The target is an archaeal N-glycosyltransferase, or possibly a single domain of that enzyme. Its binding site comprises a stretch of β-strand, the acidic loop leading into it, and a helix on either side. The binder is a miniprotein of 74 residues. All structures and effects on binding described here are computed, not measured.

Target sequence: MTLFIYGTVFNNASRVQACIDSLMPLKYAKIFVVDNYSTDGTYETLKNIENLVVIRKKCSHGLGRKIALEKALNKAGDEDFLMYVDFDTVYNKEYIDLVKKILVY

Starting binder sequence: MKKKISKEELEKEEEKFEIIIKVVGDSEPSIFRKTGDIKPSDILDEVDKIKKELKEKGVKDKDIIILFRRKKEN

Predicted complex (target, then binder):
């Protein structure tokens, strides 16, 4: 069982690293993010992160979410979990521990 | 008009998704399951609907956990 995280990002260089760091306790998660052609260092931060695939696409928020989900679903097998993440959110330990409980459910 | 069903469409109709929702900070955590034939666009719509309902109850986005997975039919 693998957790697939998907979402979108645009011009969140000040928060995106903290978001990714907060997700790291979800070990072996695979991340698919659509970057809406950020110009503030967001893409540069994301492109070098292990287990994260960044897709550059100039599109609406809704289309970006769909693209990210479809990329994740193409890799996910049966019983693998998928989770949406907004890449401006920093997740605390309580949140992450609850996610871990669902993953063994 | 006749509806054509390919082998791929038949196999796709047998796929099911399970959606699990958990709210952080509640004294009684709630989890419920939804199953059925769901396409990727349907997943996005259902997730948006669930978040909207929870926000109407005063739940913050950062406290909403939604996971889903593809299930095989039993």
């Amino acid at each position: 069982m693998t957790l697939f995280i998907y979402g979108t990002v645009f011009n969140n260089a000040s928060r995106v690293q903290a978001c990714i760091d907060s997700l790291m306790p979800l070990k072996y998660a695979k991340i698919f993010v659509v970057d809406n052609y950020s110009t503030d260092g967001t893409y540069e931060t994301l492109k070098n992160i292990e287990n994260l695939v960044v897709i550059r696409k100039k599109c609406s928020h809704g289309l970006g979410r769909k693209i990210a989900l479809e990329k994740a679903l193409n890799k996910a097998g049966d019983e693998d979990f998928l989770m949406y993440v907004d890449f401006d959110t920093v997740y605390n330990k309580e949140y992450i521990d609850l996610v871990k409980k669902i993953l063994v459910y | 008009m006749k509806k054509k069903i390919s082998k791929e469409e038949l196999e796709k109709e047998e796929e099911k998704f399970e959606i699990i929702i958990k709210v952080v900070g509640d004294s009684e955590p709630s989890i419920f399951r939804k199953t059925g034939d769901i396409k990727p666009s349907d997943i996005l719509d259902e997730v948006d609907k669930i978040k909207k309902e929870l926000k109407e109850k005063g739940v913050k986005d950062k406290d909403i956990i939604i996971l889903f997975r593809r299930k095989k039919e039993n």

The binder lays its third strand alongside target residues Phe81 to Tyr84, and the end of that strand meets the target loop from Ala76 to Asp80. Its second helix faces the target helix bearing Arg65 and Leu73, while its first strand approaches the one bearing Leu98 and Ile102. Substitutions are always in the binder. Each mutant is made from, and compared with, the parent, meaning the best design so far.

The mutant I21V/K34R/K72P is predicted to be neutral. Binder positions 21 and 34 have no lasting contact with the target before or after. In the binder's terminal loop, Pro72 rests against target Asp78 as Lys72 did, so the positive charge there appears dispensable.

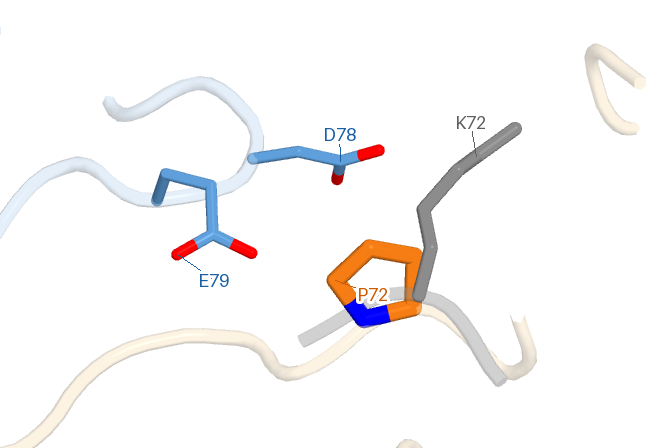
K72P beside target Asp78 and Glu79, with the old side chain gray, the new one orange and target residues blue. Throughout, dashed lines are the polar contacts of just the one model drawn; the text counts only contacts that most of the models share.

With K51W/R69K/R70N, computed binding goes down. Binder Trp51, in the second helix, gains contact with target Tyr84, and Lys69, in the third strand, keeps the salt bridge to target Glu79. Binder Asn70 hydrogen-bonds to the backbone of target Gly77 instead of Ala76. Elsewhere, contacts with target Phe81 and Leu69 are lost, which may outweigh the gain.

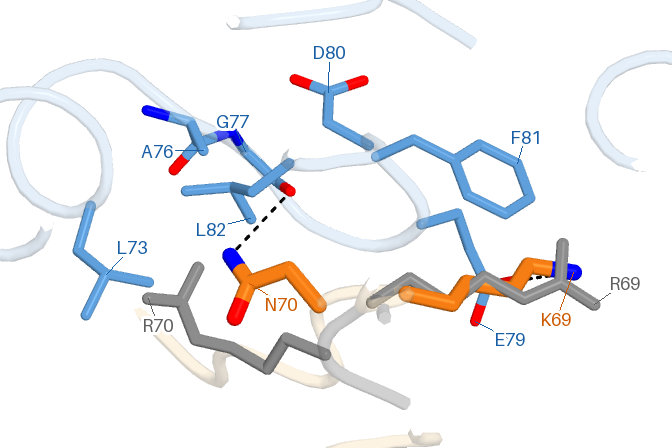
R70N and R69K with target Ala76, Gly77, Glu79 and Phe81.

K22V/P40K ranks level with the parent. In the binder's first strand, the shorter Val22 still reaches target Ile102 but not Leu98. In the second helix, Lys40 retains the proline's contact with target Leu73 and forms a salt bridge with target Glu70. The new charge pair brings no net gain in this combination.

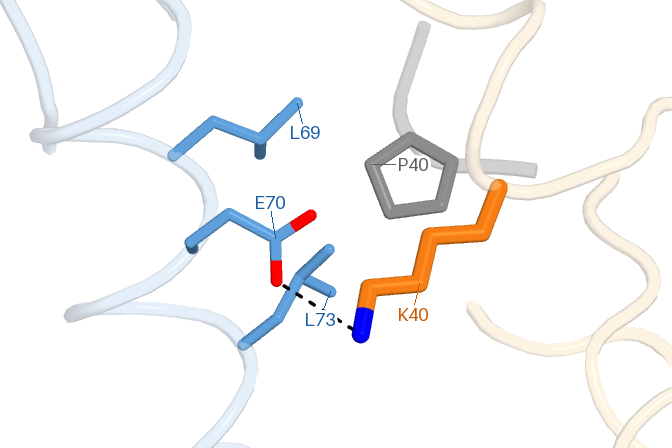
P40K with target Leu69, Glu70 and Leu73.

R33L/I64W/R70M is predicted to destabilize the complex severely. Binder position 33 stays clear of the target. In the third strand, Ile64 made a backbone hydrogen bond to target Tyr95, whereas the bulky Trp64 only grazes that residue. Binder Met70 exchanges the hydrogen bond to target Ala76 for nonpolar contact with target Leu73 and Leu82. Either change could contribute.

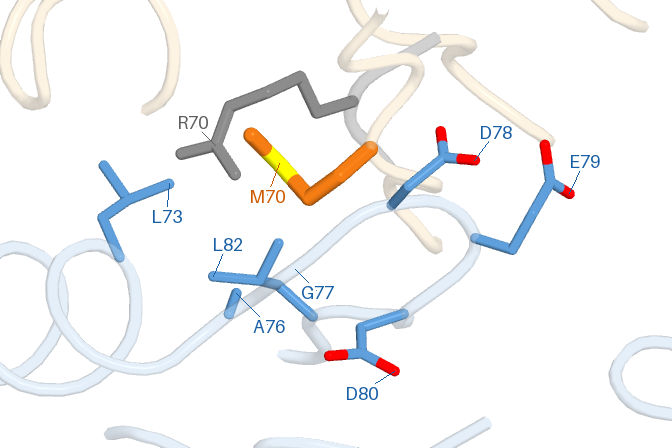
R70M with target Leu73, Ala76 and Leu82.

L67R/F68L/R70D ranks far worse, and no reliable bound structure emerges. In the parent, binder Leu67 sits among target Phe81, Met83 and Ile102, and binder Phe68 lies against target Tyr6, Leu69 and Leu82. Arginine would put a charge into the first of these hydrophobic patches, and aspartate at position 70 would face an acidic loop. Both are plausible penalties, though neither is tested alone.

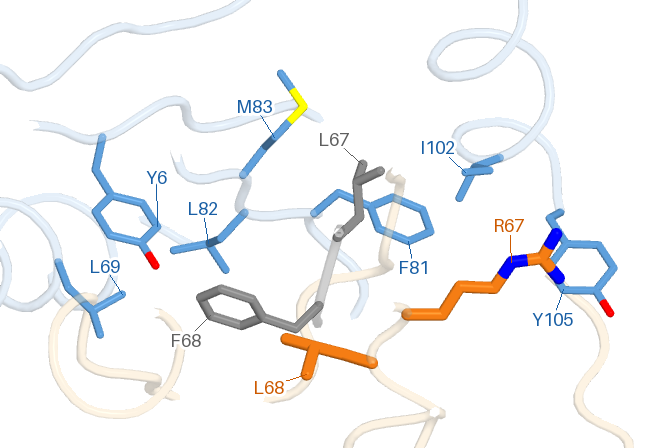
L67R and F68L overlaid on the parent's pose, with target Tyr6, Leu69, Phe81, Met83 and Ile102.

Computed binding is essentially unchanged by L44V/R70Q. In the binder's second helix, Val44 touches target Arg65, Lys66 and Leu69, just as leucine did. Binder Gln70 loses the hydrogen bond to target Ala76 but pairs through its backbone with target Glu79 and Asp80. Arginine is evidently not essential here.

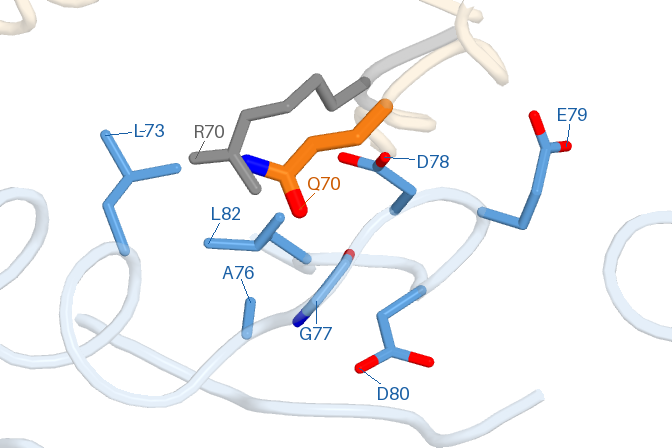
R70Q with target Ala76, Glu79 and Asp80.

K22W/P40W/K51I is predicted to be neutral. Binder Trp22 adds target Lys101 to its neighbors Leu98 and Ile102, while binder Trp40 keeps target Leu73 and trades Glu70 for Leu69. Binder Ile51 loses a marginal contact with target Tyr84. Positions 22 and 40 accept very different side chains, suggesting that neither occupies a tight pocket.

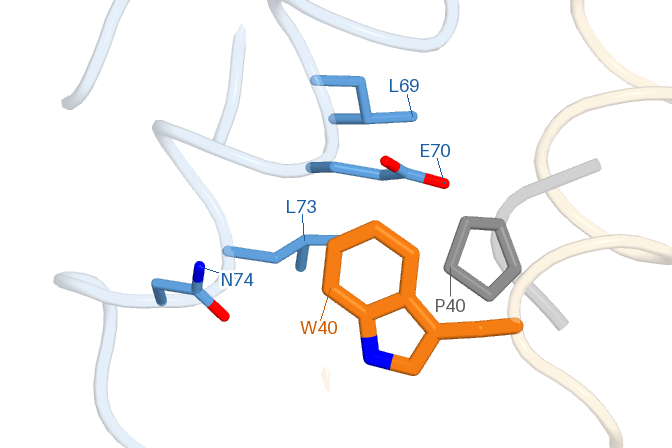
P40W with target Leu69, Glu70 and Leu73.

The combination F17E/R69K/R70K is predicted to be deleterious. Binder Phe17, in the first strand, lay against target Leu73, and glutamate abandons that contact. The new lysines preserve the salt bridge to target Glu79 and the hydrogen bond to target Ala76. Lost hydrophobic contact is a reasonable explanation, although K at position 69 also featured in an earlier mutant that ranked worse.

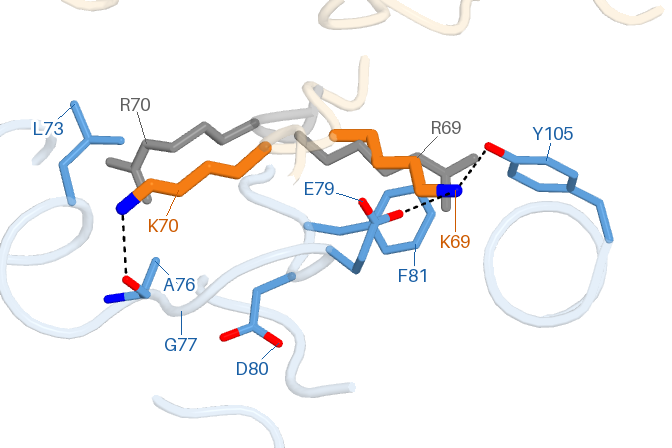
R70K and R69K with target Ala76, Glu79 and Phe81.

For I65Y/K71R, computed binding falls sharply. Binder Tyr65, in the third strand, meets the same target residues as isoleucine: Tyr95, Leu98 and Val99. Binder Arg71 keeps the loop's salt bridge to target Glu79 but lies less closely against it. Binder Val24 and Phe68 lose target Leu98 and Leu69, respectively, so the larger ring may push the surfaces apart.

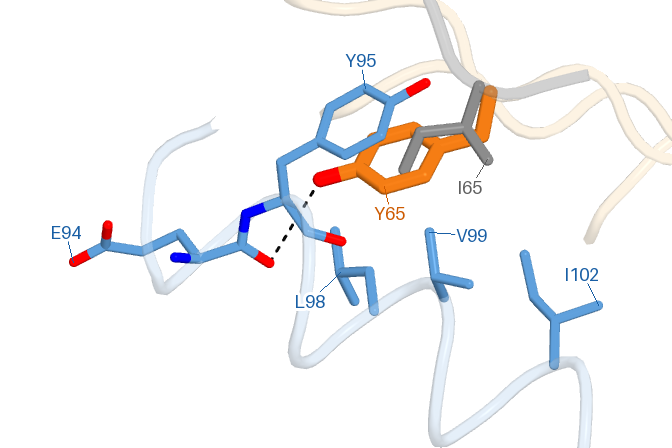
I65Y with target Tyr95, Leu98 and Val99.

F68S/R70L ranks about the same as the parent. Binder Ser68 gives up the ring's contacts with target Tyr6, Leu69 and Leu82, yet keeps its backbone hydrogen bond to Leu82. Binder Leu70 settles against target Ala76 and Gly77 and maintains backbone pairing with the loop. The main chain may matter more than the side chains at these positions, unless the substitutions offset each other.

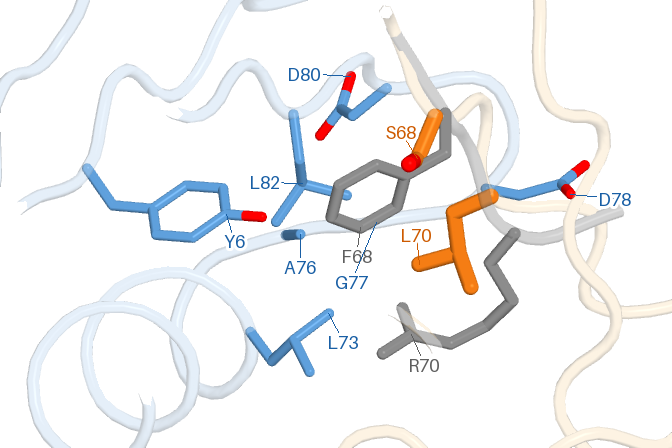
R70L and F68S with target Tyr6, Ala76, Gly77 and Leu82.

G25D/R33I/R70I is predicted to destabilize the complex. Binder Gly25, in a loop, brushed target Glu94, whereas aspartate makes no contact and may be repelled. Position 33 remains uninvolved. Binder Ile70 loses the hydrogen bond to target Ala76 and instead touches Ala76, Gly77 and Leu82. Since leucine was tolerated here, nonpolar character alone is unlikely to explain the result.

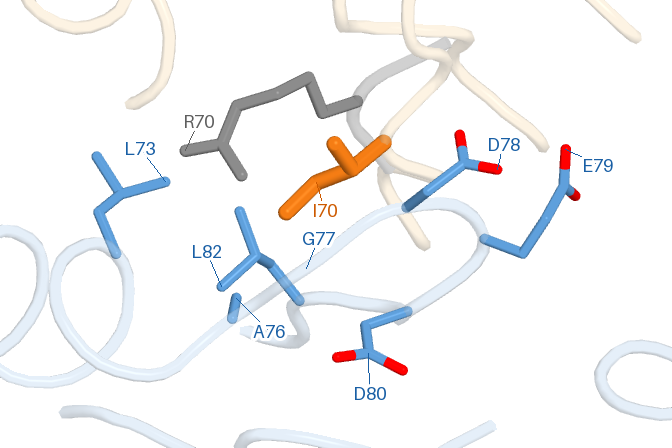
R70I with target Ala76, Gly77 and Leu82.

D48T/R69L ranks worse. Binder Asp48, in the second helix, formed a salt bridge with target Arg65, which threonine does not engage. Binder Leu69 still lies against target Glu79 and Phe81 but cannot pair with the acid. Removing complementary charges at both ends of the site probably accounts for the decline.

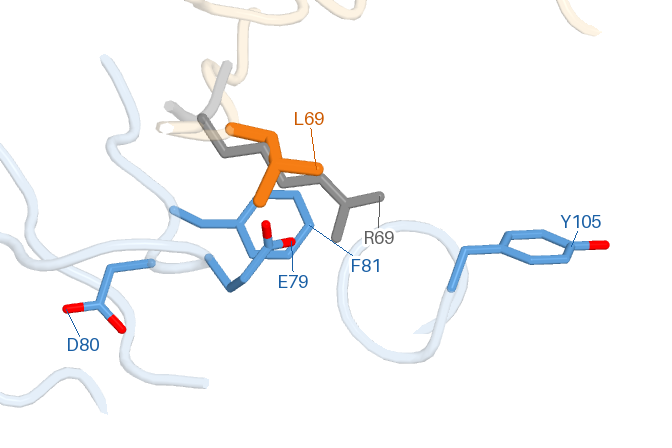
R69L with target Glu79 and Phe81.

Computed binding goes down with F17L/R69K. The smaller binder Leu17 scarcely reaches target Leu73. Binder Lys69 keeps target Phe81 but this time loses Glu79, which pairs with binder Lys72 instead. Every mutant carrying R69K so far ranks worse, with or without its salt bridge, hinting that arginine supplies more than charge.

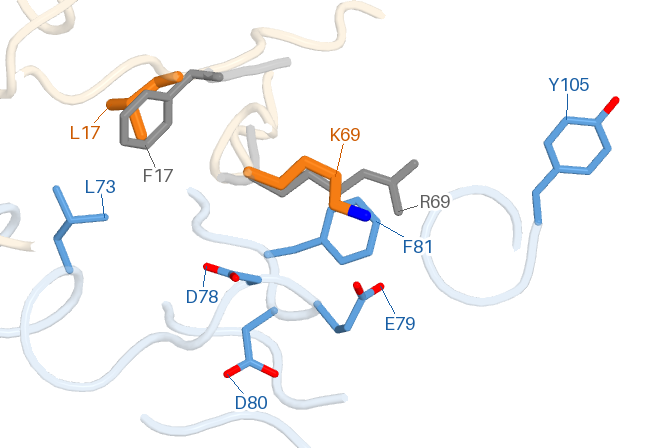
R69K and F17L with target Leu73, Glu79 and Phe81.

D48E/I64T/L67F is predicted to be strongly deleterious. Binder Glu48 loses the salt bridge to target Arg65 despite retaining the charge, while Thr64 keeps the backbone hydrogen bond to target Tyr95. Binder Phe67 extends beyond leucine's partners to target Leu3, Val99 and Leu103, but binder Ile20 loses target Ile102. The extra contact may reflect crowding rather than a better fit.

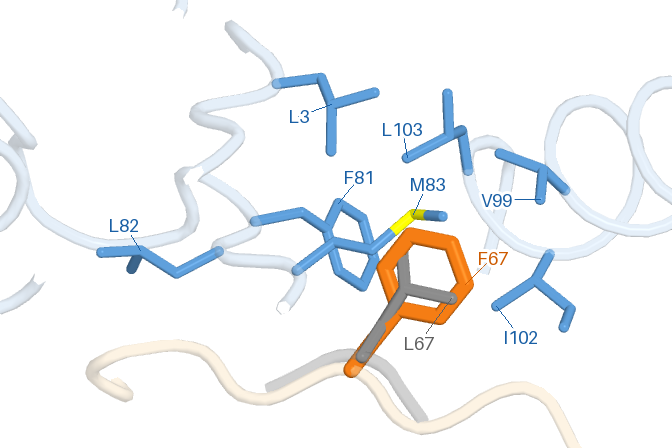
L67F with target Leu3, Phe81, Met83, Val99, Ile102 and Leu103.

L10F/S41G/L44I is predicted to be beneficial and becomes the parent. Binder Leu10, in the first helix, had no stable partner, but phenylalanine lies across target Lys66, Leu69, Glu70 and Leu73. Binder Ile5 also comes to touch target Leu73 and makes a backbone hydrogen bond to Asn74. Binder Gly41 only skims target Lys66, and Ile44 keeps leucine's neighbors. The newly covered helix surface is the likeliest source of the gain, although Phe10 is not tested alone.

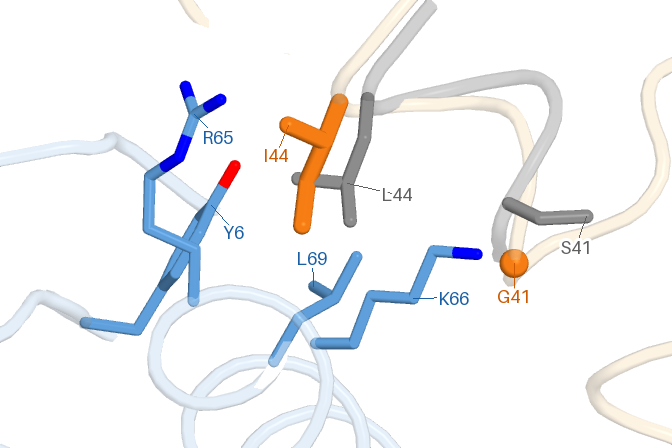
L44I and S41G with target Arg65, Lys66 and Leu69.

Against this parent, V24F/I44W/I64Y ranks far worse. In a binder loop, Phe24 keeps target Tyr95 and Leu98 but loses Glu94. Binder Trp44 stays beside target Arg65 while turning from Lys66 and Leu69 toward Tyr6 and Tyr84. Binder Tyr64, like tryptophan before it, loses the hydrogen bond to target Tyr95. Together, these rings may be too bulky for a close approach.

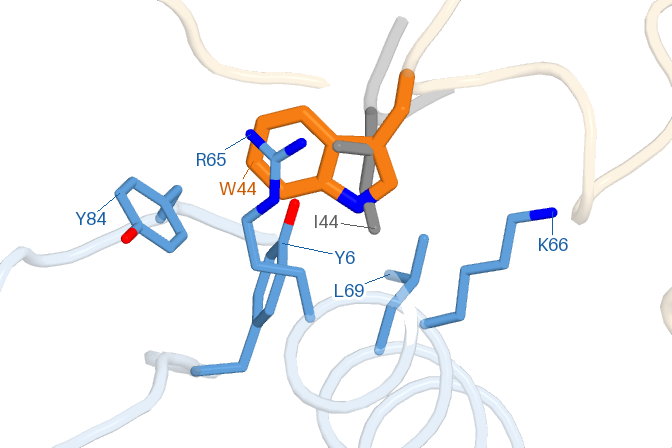
I44W with target Tyr6, Arg65, Lys66, Leu69 and Tyr84.

R69V/K71Y is predicted to destabilize the complex greatly. Both original binder residues formed salt bridges with target Glu79. Val69 retains only nonionic contact with target Glu79 and Phe81, and Tyr71 hardly meets the loop. Binder Ile5 also loses its hold on target Leu73 and Asn74. The acidic loop appears to need positive partners.

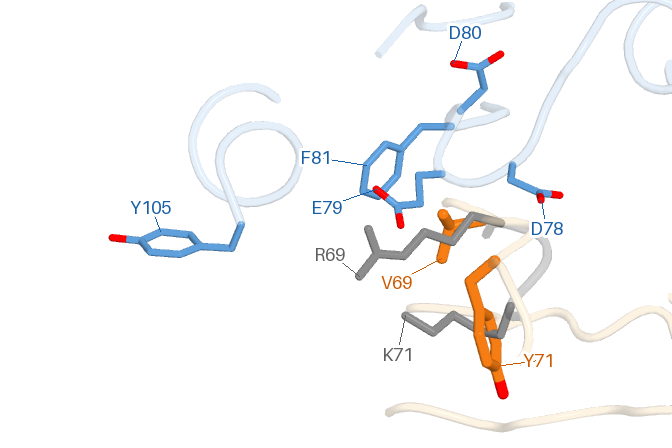
R69V and K71Y with target Asp78, Glu79 and Phe81.

I31L/K51R leaves computed binding about the same, and the parent is retained. In a binder loop, Leu31 keeps isoleucine's contact with target Tyr105 and adds Ile102. Binder Arg51 loses the lysine's faint contact with target Tyr84. Both are conservative changes at seemingly peripheral positions.

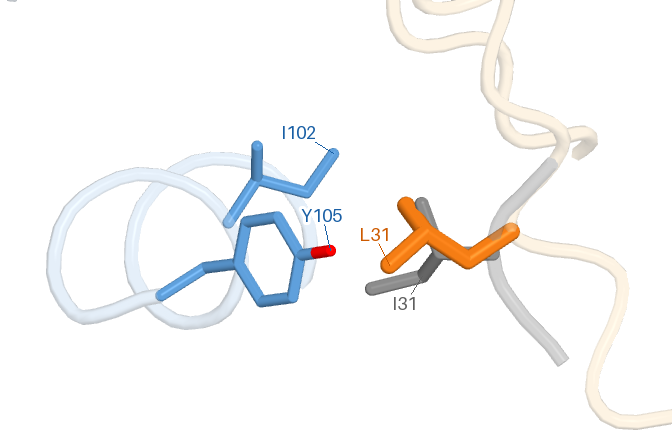
I31L with target Ile102 and Tyr105.

With K2R/I44D, computed binding goes up, and both substitutions are kept. Near the binder's N terminus, Arg2 forms a salt bridge with target Asp78, where lysine had no regular partner. Binder Asp44 gives up contact with target Lys66 and Leu69 but forms a salt bridge with Arg65 and a hydrogen bond to Tyr6. Binder Glu11 also pairs with target Lys66. Better charge matching is the probable cause, though the substitutions cannot be credited separately.

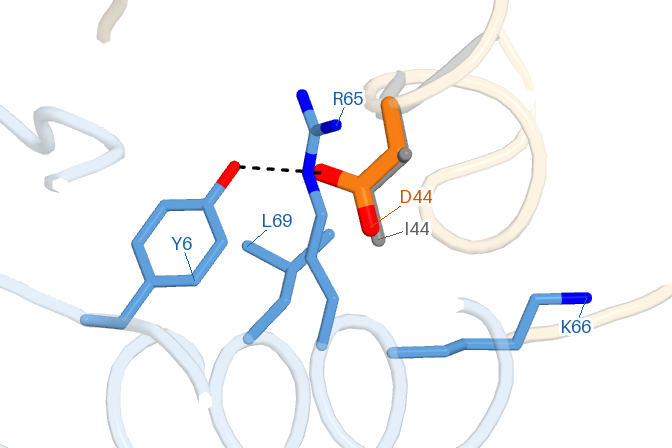
I44D with target Tyr6, Arg65, Lys66 and Leu69.

This mutant is the best design overall. It carries K2R, L10F, S41G and L44D relative to the starting binder, ranks better than that design, and has a confidently predicted interface.

Final binder sequence: MRKKISKEEFEKEEEKFEIIIKVVGDSEPSIFRKTGDIKPGDIDDEVDKIKKELKEKGVKDKDIIILFRRKKEN

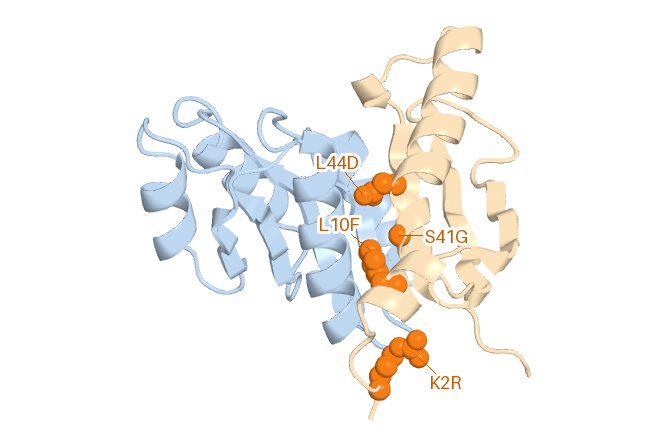
The final complex, with the target pale blue, the binder pale orange and side chains that differ from the start shown as orange spheres.

For this target, the predictions favor a binder strand paired through its backbone with target Leu82 and flanked by aliphatic side chains of moderate size. Binder Ile65 and Leu67 fit the hydrophobic surface formed by target Phe81, Met83, Tyr95, Leu98, Val99 and Ile102, with Ile64 hydrogen-bonding alongside through its backbone. Aromatic rings are favored at binder positions 10 and 17, beside target Leu73.

Around this core, the predictions favor complementary charges. Binder Arg2 and Arg69 meet target Asp78 and Glu79, with Lys71 best retained nearby, while binder Asp44 and Asp48 meet target Arg65. Binder positions 22, 40 and 72 appear permissive. Position 68 can accept serine and position 70 glutamine or leucine, although the other replacements at 70 all occur in mutants that rank worse.

The changes to avoid, each inferred from combined substitutions, are aromatic residues at binder positions 64, 65 and 67, tryptophan at 44, a charge at 67, and replacement of Phe17, Asp48 or Arg69. Even substitutions that preserve charge or add contacts can accompany a fall in predicted binding, so size and reach appear to matter along with chemical type.